Side-chain swaps in an antibody Fv against an IreB family regulatory phosphoprotein

Target sequence: MDNSTITFSLDEVREADMKRILLTVYDALKEKGYNPISQLVGYLLSEDPTYITTHNNARSLIRRIDRDELLKAMVRSYLGE

Starting Fv, with each chain numbered sequentially: VH: DVQLQESGPSLVKPSQTLSLTCSVTGDSIKKDFWSWIRKFPGNRLEYMGYVLKSGSVLYNPSLKSRISITRDTSKNQYYLDLNSVTTEDTATYYCANFLRDYWGQGTLVTVSA VL: DIVLTQSPATLSVTPGNSVSLSCRASQSVSDYFHWYQQKSHESPRLLIKFVFVRTSGIPSRFSGSGSGTDFTLSINSVETEDFGMYFCQQSYNLIETFGGGTKLEIK

Here is the predicted structure of the unmutated complex.
């Protein structure tokens, strides 16, 4: 198995892990009574982690996501890629 | 709701290929990662591999030379082939999605002469 | 491979009492650590994700704790429906691994 194949597979798995974290953060925000989309957008635009509740360790989890990679994944998804 | 169901033979002879099907209803298999997991007698669970959204596969290295996972998006099914089985491959085989919120019922496959 | 070692292998408890199940990783898995429950004749069920987060529908008597290499599942006031197998699982790297399981049984 060459390194090119392994690298491609790693990128795809990392995107899936990012989604797993994002869904967990979404649920934590909803449980605390926030509008999860509004709070996530606020975080993405500002890099201010206080937009994200500490409930269920969500603030710590969201920091594991590379903001650029998340935005790229969201743009690809919206464009149907 | 998403449902997964394993199907295939319950008995396979040593040295043959174990072939199983996971049928998925309620969502398209193109939208998620889909995995095979097995549980040995004695309750040990082992991740076997995924088929990814792209159709690429990732295998547990311990199985790499013997395992093949494929899918047919038109039938909304994905498949496990495990070559050259021995009695040590006797296990209950499960299909499951990436988030593990959907599992099949499991199918026991016995490898015996 | 990251090895997960669960202890004890079997835990006998009278309903109403509380228990703790241990899982130790051979190297840090950060918080990419999850707990599953499997009752007799059922498929595994994701119980707690990312160390602390109960999956939807999981009763509050279940809680997780720990970090890095040492993790604990606590069940306060065990109920009869809680008996079965419990597995830990790491998703820190591509090769997911599971612990050997703890059987929770009636004393």
């Amino acid at each position: 198995m060459d390194n090119s194949t392994i690298t491609f597979s790693l990128d795809e798995v990392r995107e899936a892990d990012m989604k797993r974290i994002l869904l967990t953060v979404y649920d934590a925000l909803k449980e605390k009574g926030y509008n999860p989309i509004s709070q996530l957008v606020g975080y993405l635009l500002s890099e201010d982690p206080t937009y994200i509740t500490t409930h269920n360790n969500a603030r710590s989890l969201i920091r594991r996501i590379d903001r650029d990679e998340l935005l790229k994944a969201m743009v690809r998804s919206y464009l149907g890629e | 709701d998403v449902q997964l169901q394993e199907s295939g033979p319950s008995l396979v002879k040593p040295s043959q290929t174990l072939s199983l099907t996971c049928s998925v209803t309620g969502d398209s298999i193109k939208k998620d990662f889909w995995s095979w997991i097995r549980k040995f007698p004695g309750n040990r669970l082992e991740y076997m591999g995924y088929v990814l959204k792209s159709g690429s596969v990732l295998y547990n290295p311990s199985l790499k030379s013997r395992i093949s996972i494929t899918r047919d998006t038109s039938k909304n099914q994905y498949y496990l082939d495990l070559n050259s089985v021995t009695t040590e491959d006797t296990a209950t085989y499960y299909c499951a999605n990436f988030l593990r919120d959907y599992w099949g019922q499991g199918t026991l496959v016995t490898v015996s002469a | 491979d990251i090895v997960l070692t669960q202890s004890p292998a079997t835990l006998s408890v009278t309903p109403g009492n509380s228990v703790s199940l241990s899982c130790r990783a051979s190297q840090s898995v950060s918080d990419y650590f999850h707990w599953y429950q499997q009752k007799s004749h059922e498929s595994p069920r994701l119980l707690i994700k990312f160390v602390f987060v109960r999956t939807s529908g999981i009763p509050s008597r279940f809680s997780g704790s720990g970090s890095g290499t040492d993790f604990t599942l606590s069940i306060n006031s065990v109920e009869t429906e809680d008996f079965g197998m419990y597995f830990c699982q790491q998703s820190y790297n591509l090769i997911e691994t599971f612990g050997g399981g703890t059987k929770l049984e009636i004393k």

Every structure and binding outcome here was computed rather than measured.

Design 1. With heavy-chain L52R and S54E, predicted binding deteriorated sharply from the starting Fv, the first reference. Leu52 had rested against target Ser9 and Glu12, while Ser54 touched target Phe8 and hydrogen-bonded to Glu12. The variant could not be placed reliably. A glutamate beside target Glu12 may have been repelled, but neither swap was tested alone.

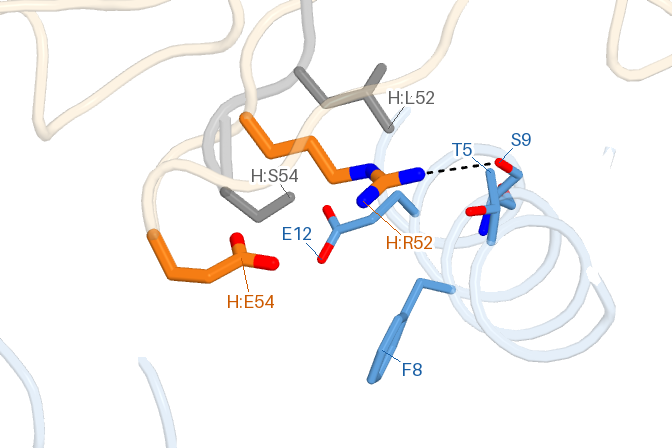
Heavy-chain L52R and S54E near target Phe8, Ser9 and Glu12, with old side chains gray, new ones orange and target residues blue. Dashes in these pictures mark polar contacts in a single prediction; some don't hold up in repeat predictions, and the text doesn't count them.

Design 2. The variant with heavy-chain F33K and light-chain K49T was expected to bind more tightly than the reference. Phe33 had lain against target Glu12, Val13 and Ala16, yet Lys33 made no lasting contact, and Thr49 only grazed target Arg20 and Thr24. The gain may have arisen nearby: heavy-chain Asp32 formed a salt bridge with target Lys19, and heavy-chain Tyr50 met target Val13. This became the reference.

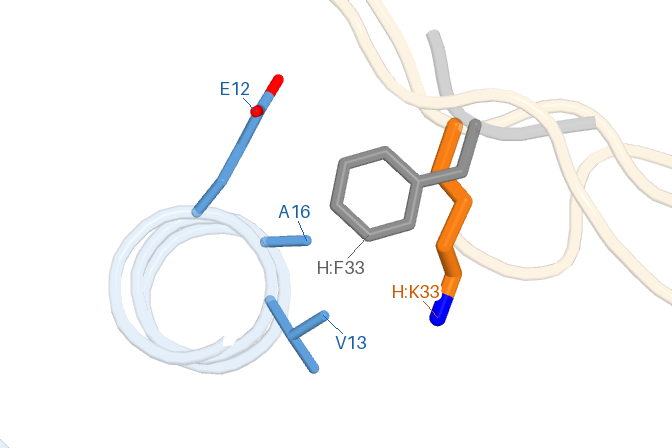
Heavy-chain F33K beside target Glu12, Val13 and Ala16.

Design 3. The sequence containing heavy-chain L52Q and R100W bound far more loosely in the prediction. Leu52 had covered target Glu12 and Val13, and Arg100 had sat near the like-charged target Lys19. No trustworthy pose emerged. Polar glutamine may have suited the valine poorly, or tryptophan may have been too bulky.

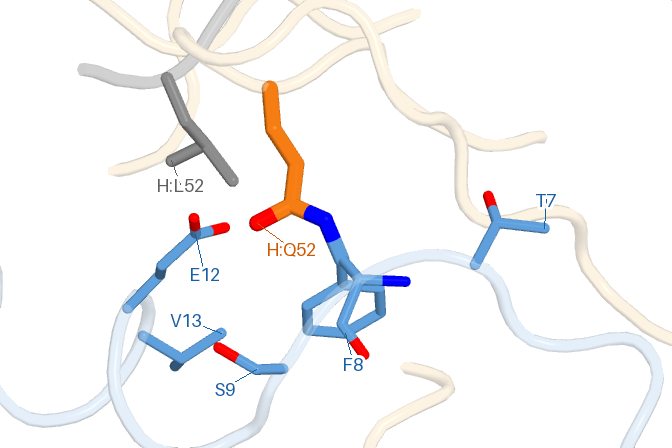
Heavy-chain L52Q beside target Ser9, Glu12 and Val13.

Design 4. Light-chain F50I was predicted to be strongly unfavorable for binding. Phe50 had spanned target Arg20, Ile21 and Leu61, and with isoleucine the complex had no dependable pose. Both residues are hydrophobic, so the patch probably needed the breadth of a flat ring, which can lie along an arginine while reaching aliphatic neighbors.

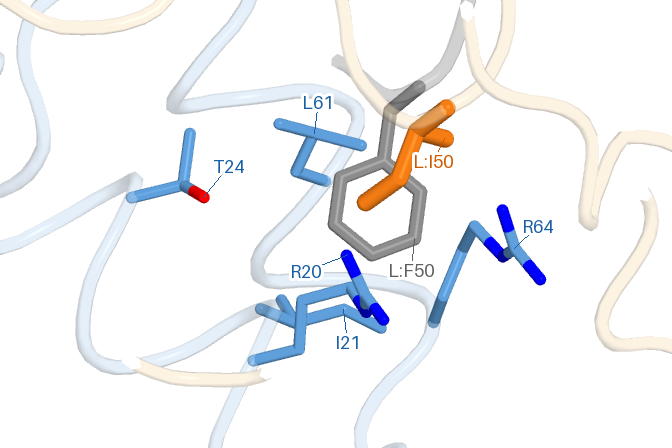
Light-chain F50I among target Arg20, Ile21 and Leu61.

Design 5. Heavy-chain Y50S and L52K yielded a looser predicted binder. Ser50 lost the tyrosine's contact with target Val13, and Lys52 traded the leucine's packing for a salt bridge with target Glu12. The pose shifted, and heavy-chain Ser54 lost its hydrogen bonds to that glutamate. The new charge pair apparently could not repay these losses.

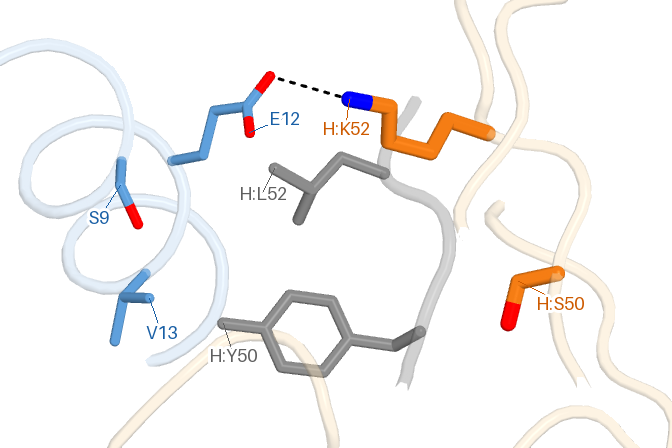
Heavy-chain Y50S and L52K near target Ser9, Glu12 and Val13.

Design 6. The modelled heavy-chain R100I variant was seemingly a much weaker binder, and its position on the target was uncertain. Removing a positive charge near target Lys19 might have been expected to help, so the contacts did not explain this result. Arginine may have supported the shape of its loop, CDR-H3.

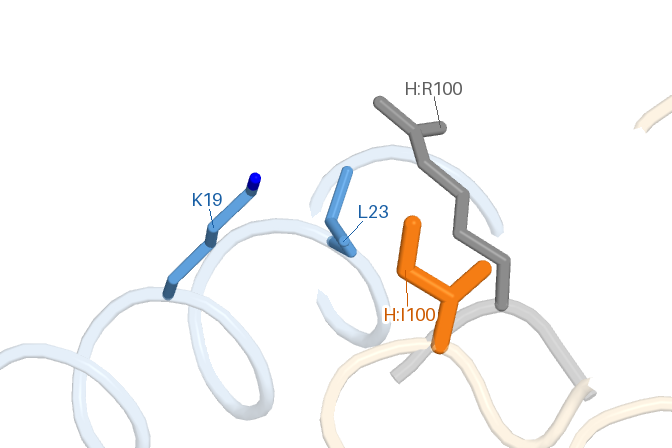
Heavy-chain R100I near target Lys19 and Leu23.

Design 7. With heavy-chain L99W and R100L, computed binding fell steeply. Leu99 had fitted against target Ala16 and Lys19, and the variant found no convincing pose. Tryptophan may have crowded that helix, but losing Arg100 could have sufficed, as in design 6.

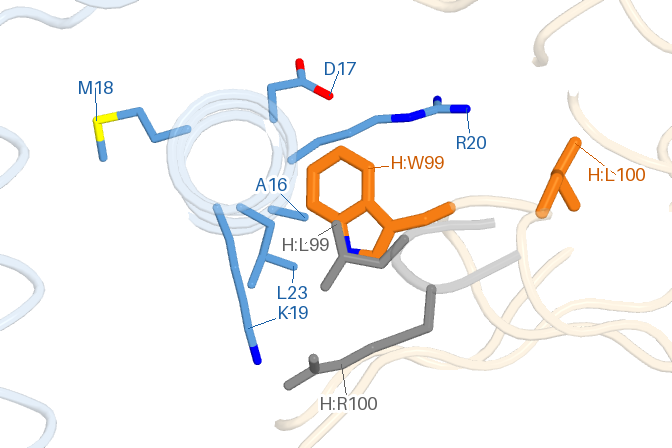
Heavy-chain L99W and R100L, laid onto the earlier design's pose, near target Ala16, Lys19, Arg20 and Leu23.

Design 8. The variant with light-chain D31E and S91P was expected to bind about as well as the reference. Glu31 kept the aspartate's packing and salt bridge with target Arg64, suggesting that either acid could reach this flexible partner. Position 91 made only glancing contact as serine or proline. Design 2 remained the reference.

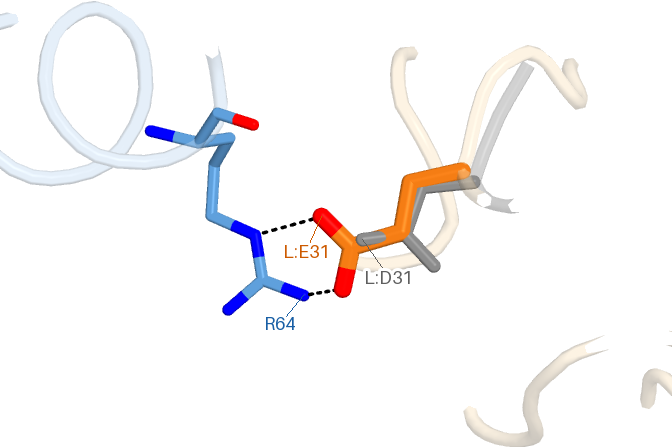
Light-chain D31E beside target Arg64, with the old binder laid onto the new pose.

Design 9. The sequence containing light-chain Y32S and F50Q was modelled as binding more loosely. Ser32 replaced the tyrosine's packing against target Asp17 with a hydrogen bond. Gln50 still touched target Arg20 and Leu61 and hydrogen-bonded to Thr24, but no longer reached Ile21. Light-chain His34 also lost its bond to target Arg20. As design 4 had suggested, an aromatic ring seemed hard to replace at position 50, though Y32S may have contributed.

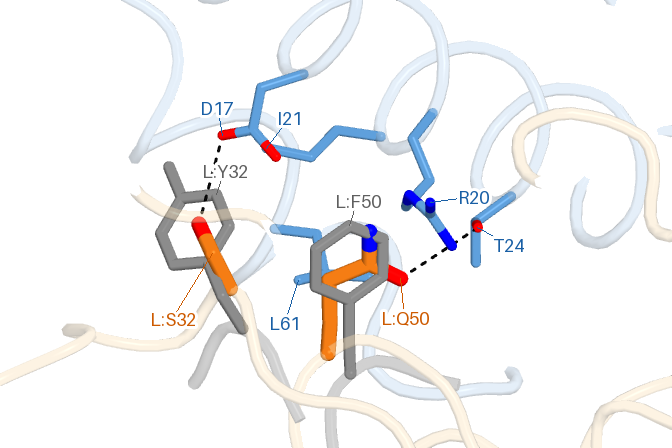
Light-chain Y32S and F50Q near target Asp17, Arg20, Ile21, Thr24 and Leu61.

Design 10. Heavy-chain L58I and light-chain D31E were together predicted to be strongly favorable for binding. Ile58 reached target Met1, where leucine had made no stable contact, and Glu31 kept the bridge to target Arg64. The pose shifted: heavy-chain Arg100 left target Lys19 for a salt bridge with Asp27, and heavy-chain Phe98 gained a backbone hydrogen bond to target Arg20. Exchanging repulsion for attraction plausibly helped, although neither swap could be credited alone. This became the reference.

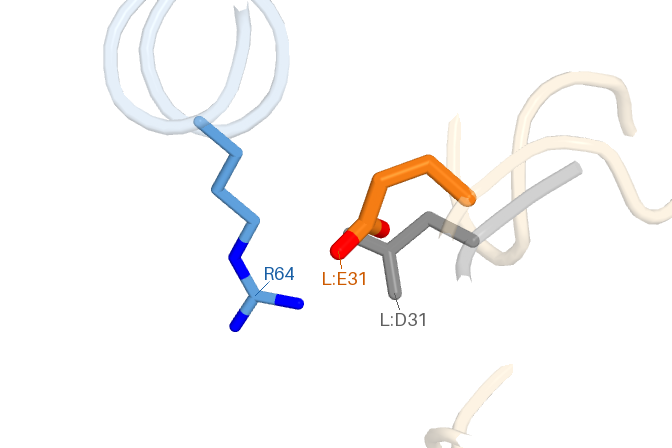
Light-chain D31E beside target Arg64, shown with the old binder placed on the new pose.

Design 11. Heavy-chain S54R yielded a looser binder in the calculation. Serine had hydrogen-bonded to target Glu12. Arginine formed salt bridges with target Glu12 and Glu15 and bonded to the backbone of Glu81, but also approached the like-charged Arg76. The binder moved, and heavy-chain Tyr50, Leu52 and Ile58 lost contact with target Val13, Ser9 and Met1, respectively. The long side chain probably won its charge pairs at the expense of neighboring packing.

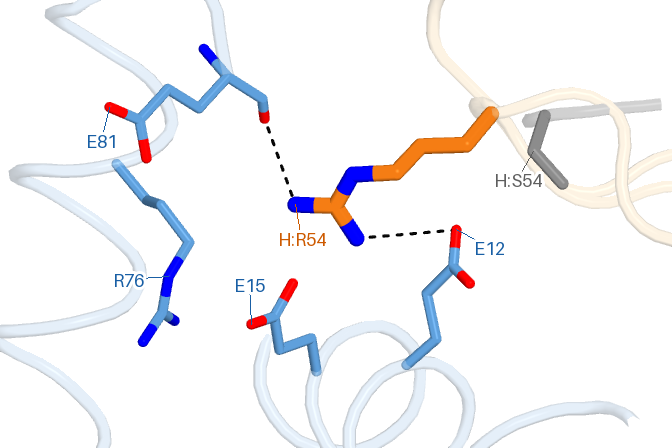
Heavy-chain S54R among target Glu12, Glu15, Arg76 and Glu81.

Design 12. The modelled variant with heavy-chain Y50W and F98K appeared to be a far weaker binder and had no credible pose. Tyr50 had touched target Val13, and the backbone of Phe98 had bonded to target Arg20. A larger ring may not have fitted, or lysine may have been repelled by that arginine.

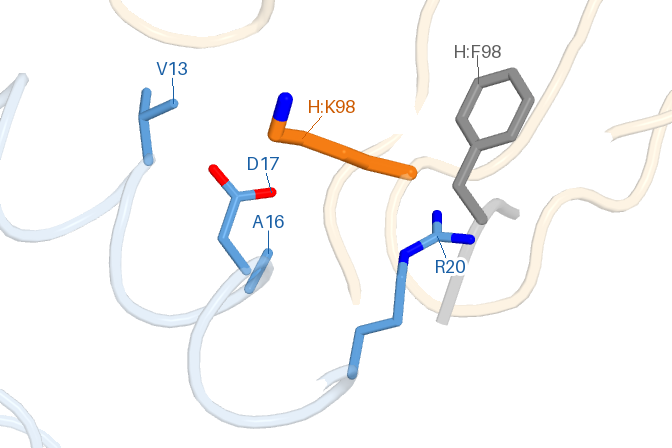
Heavy-chain F98K near target Val13, Ala16, Asp17 and Arg20.

Design 13. With light-chain V53I and R54F, predicted binding held steady. Ile53 kept target Leu61 but exchanged Thr24 and Asn56 for Asn57. Phe54 preserved the arginine's backbone-to-backbone hydrogen bond with target Asn56, a bond that needs no particular side chain. Design 10 remained the reference.

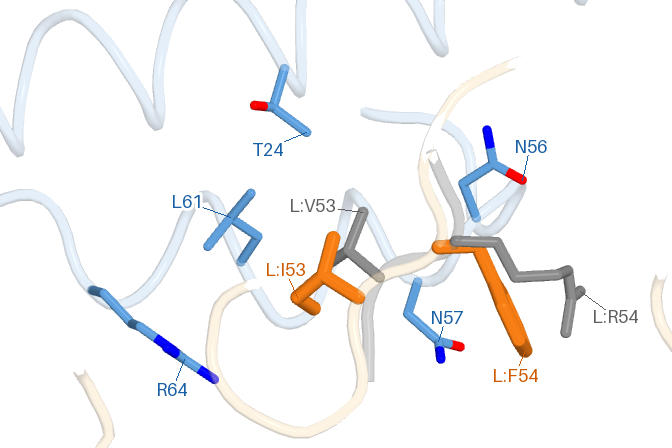
Light-chain V53I and R54F near target Thr24, Asn56, Asn57 and Leu61.

Design 14. The variant with heavy-chain L52F and light-chain L94P was expected to bind less tightly. Phe52 kept target Glu12 and Val13 but lost Ser9. Leu94 had stretched across target Ile6, Ser9, Leu10 and Val13, whereas Pro94 met only Val13. The pose shifted, returning heavy-chain Arg100 toward target Lys19. Reduced cover of this largely hydrophobic helix face was a likely cost.

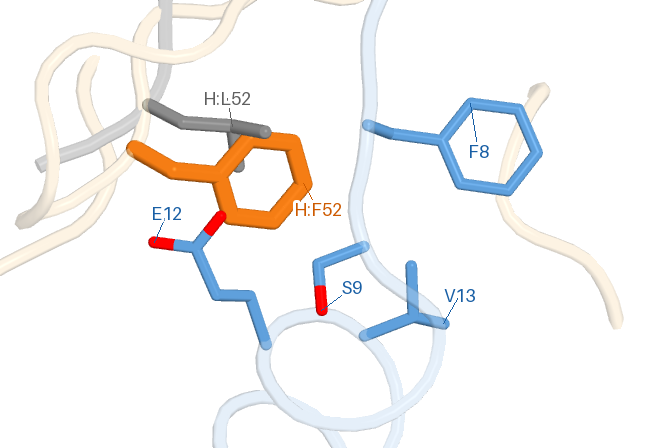
Heavy-chain L52F beside target Phe8, Ser9, Glu12 and Val13.

Design 15. The sequence containing light-chain V53S bound more tightly in the prediction. Valine had leaned on target Thr24, Asn56 and Leu61, while serine instead hydrogen-bonded to the backbone of Asn56. Neighboring light-chain Phe52 now lay against target Asn57, giving up its backbone bond there and its contacts with target Ser60 and Arg64. A small hydroxyl apparently suited this polar loop better than a hydrophobic branch. This became the reference.

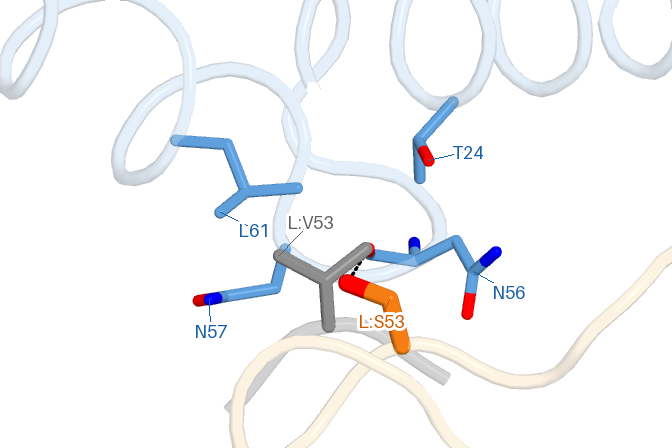
Light-chain V53S near target Thr24, Asn56, Asn57 and Leu61.

Design 16. Heavy-chain L99N was computed to be unfavorable for binding. Leucine had nestled against target Lys19, Arg20 and Leu23, but asparagine touched only Arg20. Heavy-chain Phe98 lost its bond to target Arg20, and heavy-chain Arg100 its bridge to target Asp27. Lysine and arginine have nonpolar stems, and leucine's fit against them probably held the loop in place.

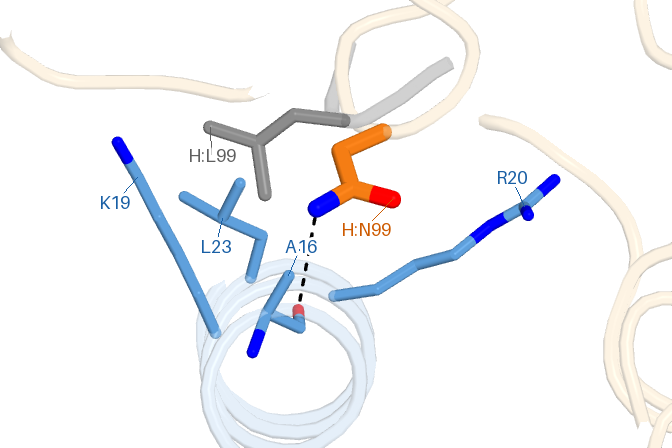
Heavy-chain L99N among target Ala16, Lys19, Arg20 and Leu23.

Design 15 was the best overall, with a confidently modelled interface and far better predicted binding than the start. It carried heavy-chain F33K and L58I and light-chain D31E, K49T and V53S.

Final sequence: VH: DVQLQESGPSLVKPSQTLSLTCSVTGDSIKKDKWSWIRKFPGNRLEYMGYVLKSGSVIYNPSLKSRISITRDTSKNQYYLDLNSVTTEDTATYYCANFLRDYWGQGTLVTVSA VL: DIVLTQSPATLSVTPGNSVSLSCRASQSVSEYFHWYQQKSHESPRLLITFVFSRTSGIPSRFSGSGSGTDFTLSINSVETEDFGMYFCQQSYNLIETFGGGTKLEIK

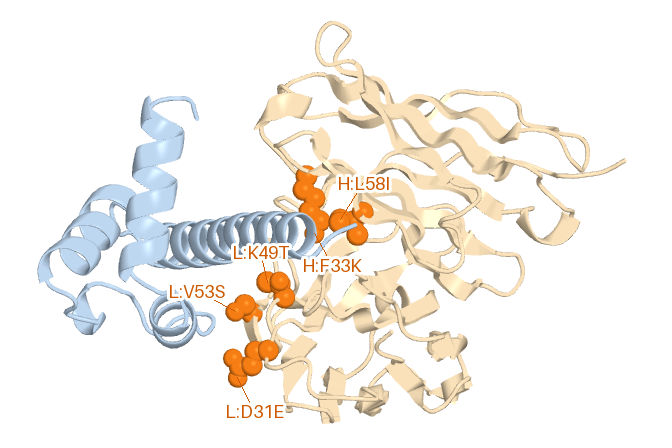
The whole final complex, with the target pale blue, the binder pale orange and side chains that differ from the start as orange spheres.

For this target, the predictions favored nonpolar cover along its helices. An aromatic ring at light-chain 50 suited target Arg20, Ile21 and Leu61, and leucine at heavy-chain 99 suited target Lys19, Arg20 and Leu23. Heavy-chain Tyr50 and Leu52 and light-chain Leu94 covered the face around target Val13, with heavy-chain Ile58 reaching target Met1, although these positions were only changed in paired swaps.

Around that packing, the favored design had an acid at light-chain 31 for target Arg64, heavy-chain Asp32 for target Lys19, and heavy-chain Arg100 for target Asp27. Small serines did well at heavy-chain 54, facing target Glu12, and at light-chain 53, facing the backbone of target Asn56.

The predictions disfavored replacing heavy-chain Arg100 with a hydrophobic residue, removing the ring at light-chain 50, shrinking heavy-chain Leu99 to a polar residue, and putting long charged side chains at heavy-chain 52 or 54. New salt bridges did not improve predicted binding when they came at the cost of the surrounding fit.